# Reshaping a minibinder for a Bacillota helix-turn-helix protein

A protein surface that mixes oily side chains with charged ones poses a chemical problem: a binder must shield the nonpolar patches from water without burying charges that have no partner. The target here, a helix-turn-helix protein from Bacillota (possibly a single domain of it), offered such a surface along its C-terminal helices and tail. All structures and binding effects described here were predicted by computation rather than measured.

Target sequence: MYTIDYKELGKRIRSERRKQDLTQEKLAEMADISESFMGHIERGGRTLSIETLAKIANALNLSIEYIICGEFNYRPDMLPSEINDALNQMSSSQRKVFLNIMKTLAASSDMWPV

Starting binder, 73 residues with three helices: SKKKLSIKELEELLDQALELFSGGAKAFSGMKFILKNGDKLDPKTAKKYKKEFLKELKKLEKVVEKIIEEKDN

In silico complex, binder last:
Amino acid sequence: MYTIDYKELGKRIRSERRKQDLTQEKLAEMADISESFMGHIERGGRTLSIETLAKIANALNLSIEYIICGEFNYRPDMLPSEINDALNQMSSSQRKVFLNIMKTLAASSDMWPV
Amino acid sequence: SKKKLSIKELEELLDQALELFSGGAKAFSGMKFILKNGDKLDPKTAKKYKKEFLKELKKLEKVVEKIIEEKDN
């Protein structure tokens, strides 16, 4: 199961805060939220509004993309052989279903809420 | 021409992609999160993630098409 891990999101915020020698109190002040709420966020105990994410990201000089996804890295030079090995382990039917999923996602992109 | 899909249908497609290809786990999970919370995200960052996701998807599509042509057809 591959879902967004709110505990990892909180860990990324905590790690960057500590790198910058900021207390939870100081980061909370910079983000205009309570210290108690900042503590919950860092421990992964709360989901976050976009406004709160933006304030924290700005305070830490981080992208919201990094906070949400961590080290999400689209590398255009990904080696085809590494992908080939994984795709070759699929059945013929699985590869065709996967291709159809990708084509559907791409064809519908203009209708996404983002 | 463009198909219209609901957010739920898009999330289901991303879940199916995750089950078939764990190599895209961060990408598919990240896009699912953005779809669920897109109205609440900084629009510039959400659009950037979507653009990069679609770029990677198109590259993977070409690889899958080549394998299908060589192996399955």
């Amino acid at each position: 199961m591959y879902t967004i891990d709110y505990k990892e999101l909180g860990k990324r915020i905590r790690s960057e805060r500590r790198k910058q020698d900021l207390t939870q109190e100081k980061l909370a002040e910079m983000a205009d939220i309570s210290e108690s709420f900042m503590g919950h966020i860092e421990r992964g105990g709360r989901t976050l509004s976009i406004e709160t994410l933006a304030k924290i990201a700005n305070a830490l000089n981080l992208s919201i993309e990094y906070i949400i996804c961590g080290e999400f890295n689209y590398r255009p030079d990904m080696l085809p052989s590494e992908i080939n090995d994984a795709l070759n382990q699929m059945s013929s039917s699985q590869r065709k279903v996967f291709l159809n999923i990708m084509k559907t996602l791409a064809a519908s992109s203009d209708m996404w809420p983002v | 021409s463009k198909k219209k899909l609901s957010i739920k249908e898009l999330e289901e497609l991303l879940d199916q992609a995750l089950e078939l290809f764990s190599g895209g786990a961060k990408a598919f999970s990240g896009m699912k999160f953005i779809l669920k919370n897109g109205d609440k995200l900084d629009p510039k960052t959400a659009k950037k993630y979507k653009k990069e996701f679609l770029k990677e998807l198109k590259k993977l599509e070409k690889v899958v098409e080549k394998i299908i042509e060589e192996k399955d057809n």

Each variant was made from, and compared with, the working design, meaning the best design up to that point. Substitutions always refer to the binder.

## Lys2Glu, Lys50Arg, Glu56Asp and Lys71Glu

With Lys2Glu, Lys50Arg, Glu56Asp and Lys71Glu, the binder was predicted to bind much more weakly. In its third helix, Lys50 had hydrogen-bonded to the target backbone at Ser109 and Val114, and Lys71 to the target backbone at Asn88. Disturbing those bonds may have mattered, but the variant could not be placed reliably on the target.

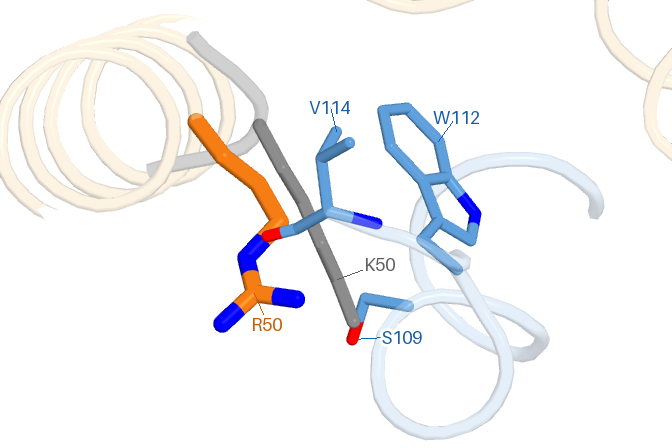
Lys50Arg, with the old side chain in gray, the new one in orange, and target Ser109, Trp112 and Val114 in blue. Dashes in these pictures mark polar contacts in a single prediction; the text counts only contacts that most of the models share.

## Leu10Tyr and Leu54Tyr

The pair Leu10Tyr and Leu54Tyr was predicted to bind more weakly. Tyr10, in the first helix, gained a hydrogen bond to the backbone of target Leu105, but position 54, in the third, lost target Trp112. The binder shifted, suggesting that the larger rings fitted less easily than the leucines.

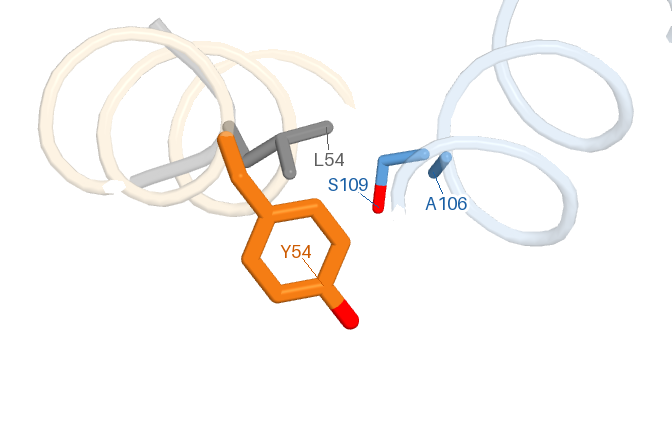
Leu54Tyr beside target Ala106 and Ser109, with the old binder overlaid on the new pose.

## Phe28Ile and Ser29Thr

Phe28Ile with Ser29Thr gave a variant expected to bind far more weakly. These second-helix positions had rested against target Phe98 and Tyr2, respectively. Adjacent beta-branched residues can destabilize a helix, though without a trustworthy model of the complex this remained conjecture.

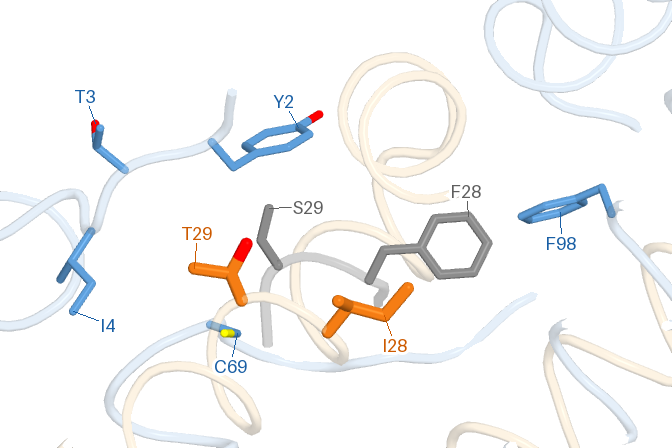
Phe28Ile and Ser29Thr near target Tyr2, Thr3, Ile4, Cys69 and Phe98.

## Ile7Ala and Leu14Ile

Ile7Ala and Leu14Ile left predicted binding about the same and were not kept. In the first helix, Ile14 preserved the contact with target Leu105, while Ala7 nearly lost target Pro113, which suggested that the latter contact contributed little.

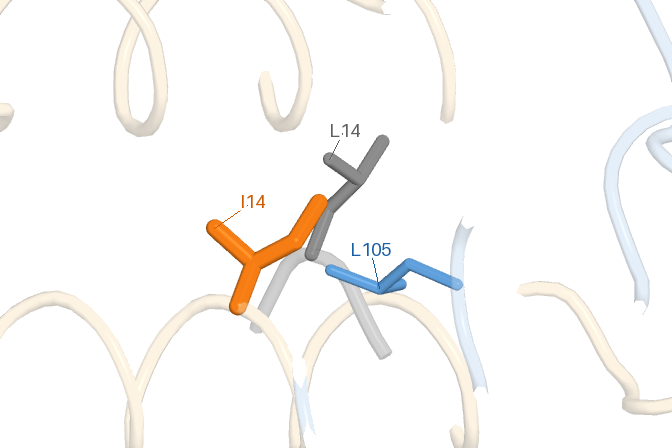
Leu14Ile beside target Leu105.

## Met31Lys and Phe53Gln

The variant carrying Met31Lys and Phe53Gln was predicted to bind more weakly. Met31 and Phe53 had reached target Trp112 from the second and third helices. Their polar replacements largely abandoned it and the binder sat differently, consistent with the indole ring preferring nonpolar neighbors.

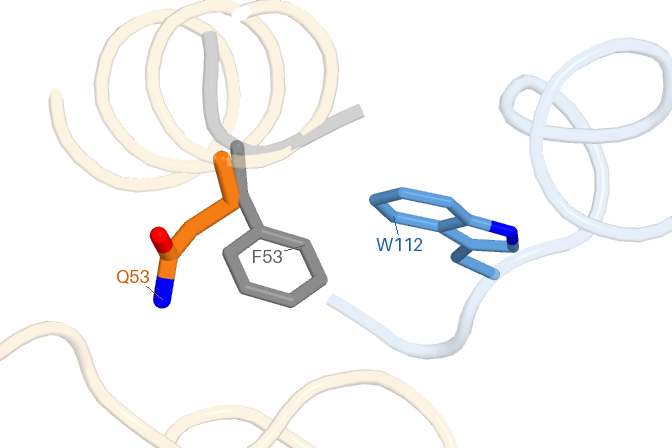
Phe53Gln beside target Trp112, with the old binder overlaid on the new pose.

## Leu41Asn and Lys71Leu

After Leu41Asn and Lys71Leu, the binder was computed to bind much more weakly, and no dependable arrangement emerged. Leucine cannot reproduce the side-chain hydrogen bond from Lys71 to target Asn88. Loop residue Leu41 had no lasting target contact, but might have supported the binder's own fold.

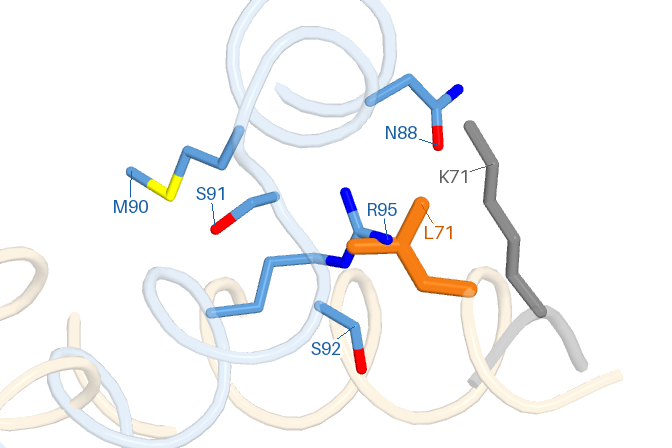
Lys71Leu near target Asn88, Ser92 and Arg95, with the variant overlaid on the earlier pose.

## Lys4Asn and Val64Thr

Lys4Asn with Val64Thr was predicted to bind more tightly, and this variant became the working design. Asn4, in the opening loop, mostly withdrew from target Met111. In the third helix, Thr64 kept target Leu99 and exchanged target Leu87, Phe98 and Met102 for Arg95, while binder Phe28 reached Met102. These contacts did not clearly explain the gain.

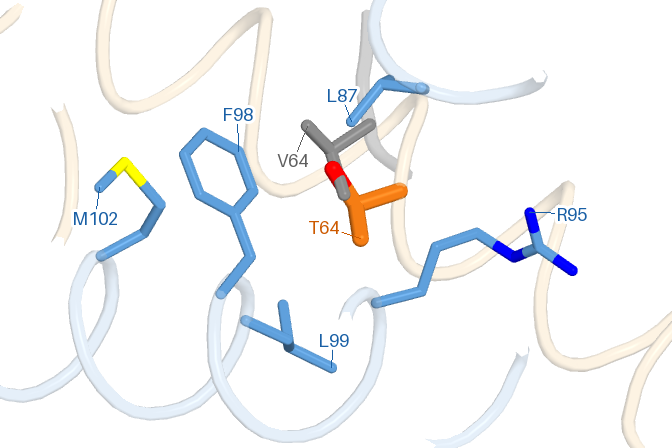
Val64Thr among target Leu87, Arg95, Phe98, Leu99 and Met102.

## Lys3Met, Phe53Met, Leu54Tyr and Lys71Asn

Combining Lys3Met, Phe53Met, Leu54Tyr and Lys71Asn produced a binder expected to bind far more weakly. Loop position 3 moved from target Ser108 to Thr104, and Met53 still met target Trp112. However, Tyr54 again lost that tryptophan, and the shorter Asn71 lost the hydrogen bond to target Asn88. Either loss could have contributed.

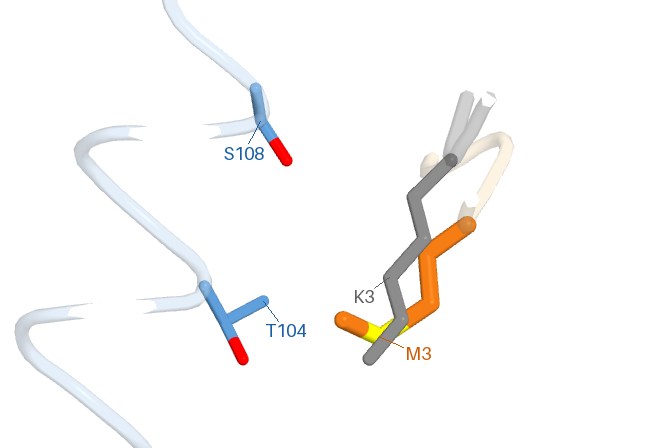
Lys3Met near target Thr104 and Ser108.

## Leu10Ile, Gly23Pro, Leu35Ile and Glu61Ile

With Leu10Ile, Gly23Pro, Leu35Ile and Glu61Ile, the binder was predicted to bind more tightly, and all four substitutions were carried forward. Ile10 and Ile35 retained their contacts with the target's tail. Pro23, early in the second helix, settled against target Glu82 and Ala86, whereas glycine had only grazed target Met78. Ile61, in the third helix, added target Met102 to Leu99 and Lys103. Extra nonpolar coverage plausibly helped, although no substitution was tested alone.

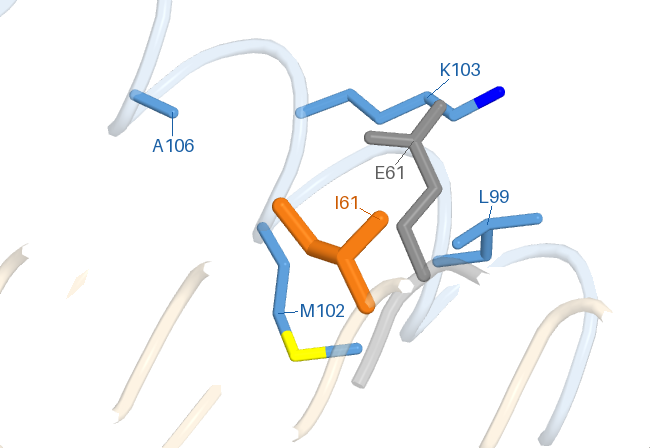
Glu61Ile among target Leu99, Met102, Lys103 and Ala106.

## Leu20Ala and Tyr49Arg

Leu20Ala with Tyr49Arg was predicted to bind about as tightly as the working design, which was retained. Ala20, in the first helix, kept target Phe98 but lost Gln94. Arg49, in the third, gave up target Glu65, Tyr74 and Pro76 while forming a salt bridge with target Glu71. Gains and losses may have cancelled.

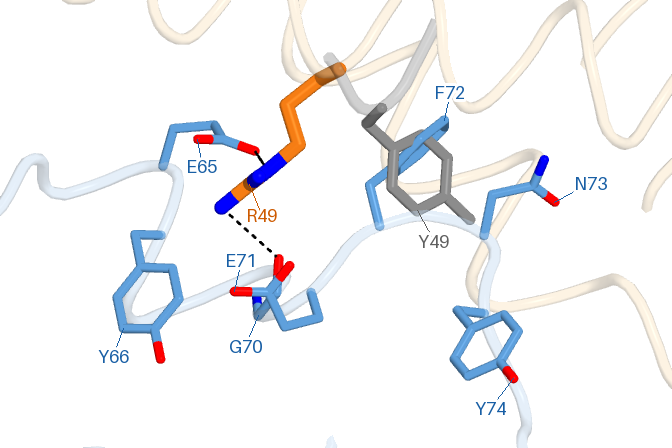
Tyr49Arg near target Glu65, Glu71, Phe72 and Tyr74.

## Pro23Lys, Lys26Glu, Leu41Met and Ile61Trp

The variant with Pro23Lys, Lys26Glu, Leu41Met and Ile61Trp was computed to bind more weakly. Lys23 lost proline's close fit against target Glu82 and Ala86. Trp61 additionally reached target Ala106, but nearby binder Thr64 lost target Leu99, perhaps through crowding. Positions 26 and 41 had no consistent target partners before or after.

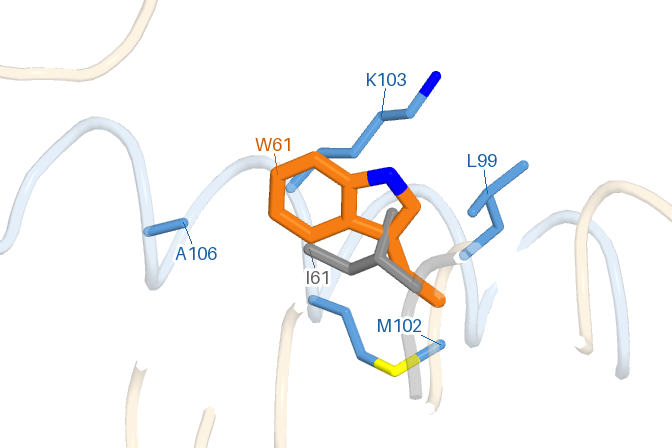
Ile61Trp among target Leu99, Met102, Lys103 and Ala106.

## Leu20Met, Asn37Glu, Leu57Tyr and Ile61Arg

Leu20Met, Asn37Glu, Leu57Tyr and Ile61Arg yielded a binder predicted to bind much more weakly. Met20 added target Val97, and Tyr57 hydrogen-bonded to the backbone of target Met102. Arg61, however, brought a positive charge beside target Lys103, whose salt bridge with binder Glu65 disappeared. Repulsion may have outweighed the new contacts.

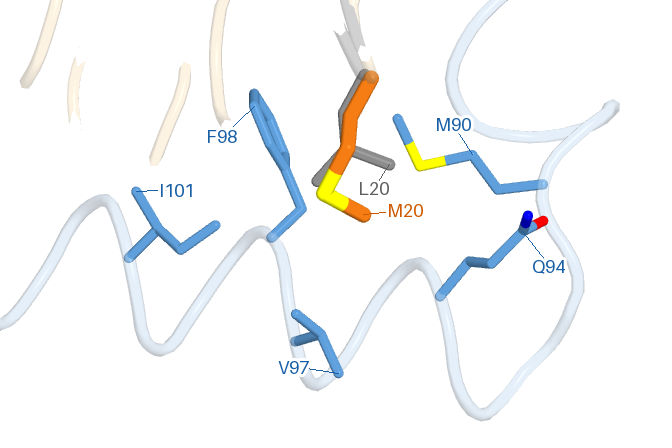
Leu20Met near target Gln94, Val97 and Phe98, with the old binder overlaid on the new pose.

## Ile7Met and Ala17Arg

With Ile7Met and Ala17Arg, both in the first helix, the variant was expected to bind far more weakly. Met7 lost target Pro113, and Arg17 pressed against target Phe98, which alanine had only brushed. The binder shifted and its Ile10 left target Trp112, suggesting too little room for arginine.

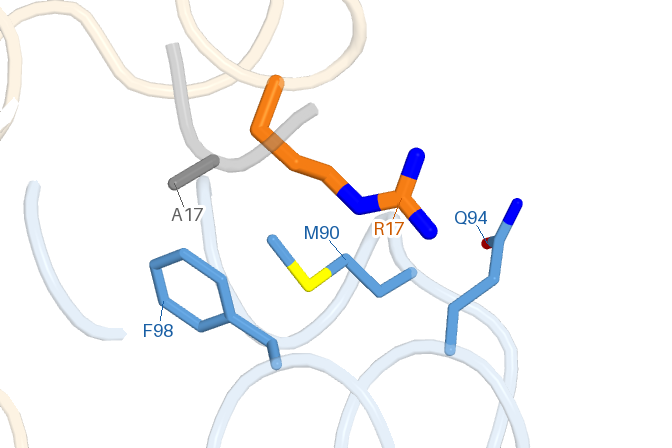
Ala17Arg near target Met90, Gln94 and Phe98, with the old binder overlaid on the new pose.

## Phe21Leu, Gly30Ile, Phe33Met and Asp42Ile

The combination of Phe21Leu, Gly30Ile, Phe33Met and Asp42Ile was predicted to bind more weakly. From the loop after the first helix, Phe21 had nestled among target Met78, Ile83, Ala86, Leu87, Met90 and Phe98; leucine kept only Phe98. In the shifted complex, Met33 met target Ile50 and Ile42 met target Ser63 and Glu65, apparently without making up the loss.

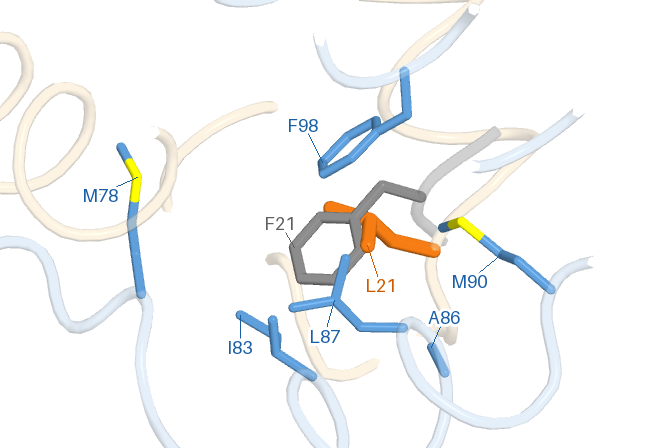
Phe21Leu among target Met78, Ile83, Ala86, Leu87, Met90 and Phe98.

## Phe21Tyr, Phe28Leu, Leu57Tyr and Glu65Trp

After Phe21Tyr, Phe28Leu, Leu57Tyr and Glu65Trp, the binder was computed to bind much more weakly. It shifted, and Tyr21 retained only target Ala86 and Phe98, perhaps because its hydroxyl suited the oily pocket poorly. Leu28 lost target Phe98, and Trp65 forfeited the salt bridge to target Lys103. Tyr57 again bonded to the backbone of target Met102.

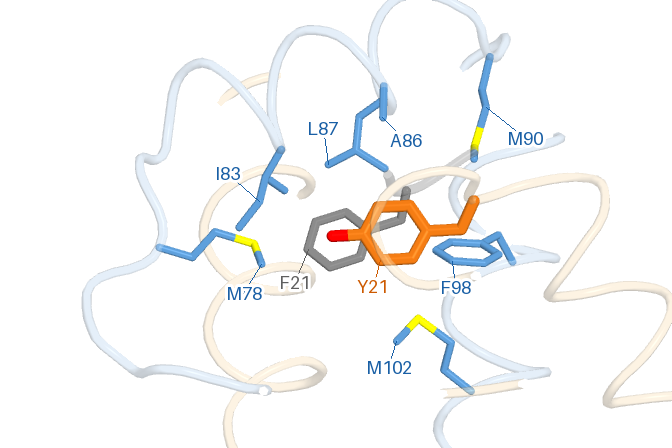
Phe21Tyr among target Met78, Ile83, Ala86, Leu87, Met90, Phe98 and Met102.

## Pro23Gly, Lys26Ser, Leu60Phe and Ile61Thr

Pro23Gly, Lys26Ser, Leu60Phe and Ile61Thr gave a variant predicted to bind more weakly. Gly23 lost target Glu82 and Ala86, while Phe60, in the third helix, traded target Met78 for Ile83. Binder Thr61 and Thr64 both missed target Met102, so thinner nonpolar coverage was a plausible cause.

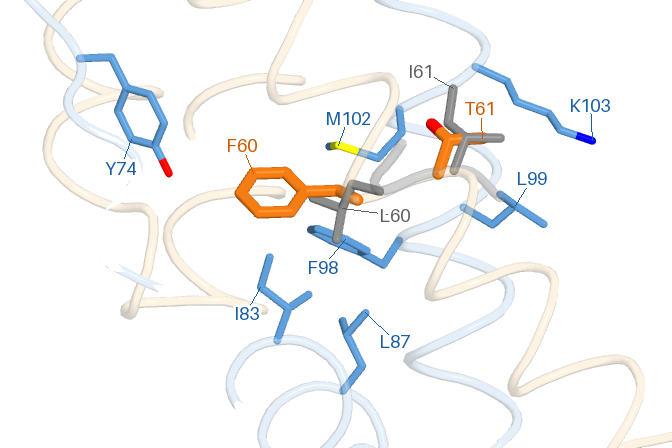
Leu60Phe and Ile61Thr near target Ile83, Phe98, Leu99, Met102 and Lys103.

## The final design

The best design overall carried Lys4Asn, Leu10Ile, Gly23Pro, Leu35Ile, Glu61Ile and Val64Thr. It was predicted to bind much more tightly than the starting binder, and its interface was modelled with confidence.

Final sequence: SKKNLSIKEIEELLDQALELFSPGAKAFSGMKFIIKNGDKLDPKTAKKYKKEFLKELKKLIKVTEKIIEEKDN

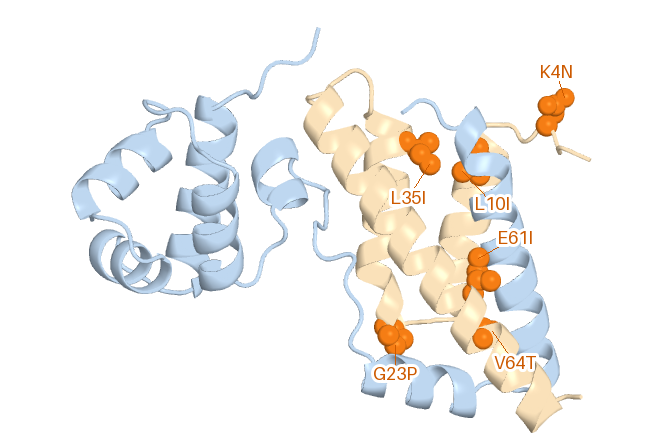
The final complex, with the target in pale blue, the binder in pale orange and the substituted side chains as orange spheres.

## What this target wants from a binder

The predictions favored closely fitted nonpolar side chains. Binder Phe21 filled the pocket around target Leu87 and Phe98, with binder Phe28 alongside. Binder Ile10, Met31, Ile35, Phe53 and Leu54 surrounded target Trp112. Proline at binder position 23 and a medium-sized hydrophobic residue at 61 extended the coverage, while positions 7, 20 and 49 appeared more tolerant.

Among polar groups, the predictions favored keeping binder Lys50 and Lys71 for hydrogen bonds to the target backbone, and binder Glu65 opposite target Lys103. They disfavored variants with polar residues at binder positions 31 and 53, tyrosine at 54 or 57, arginine at 17 or 61, or a replacement for Phe21. Because substitutions always came in groups, each of these preferences remained an inference.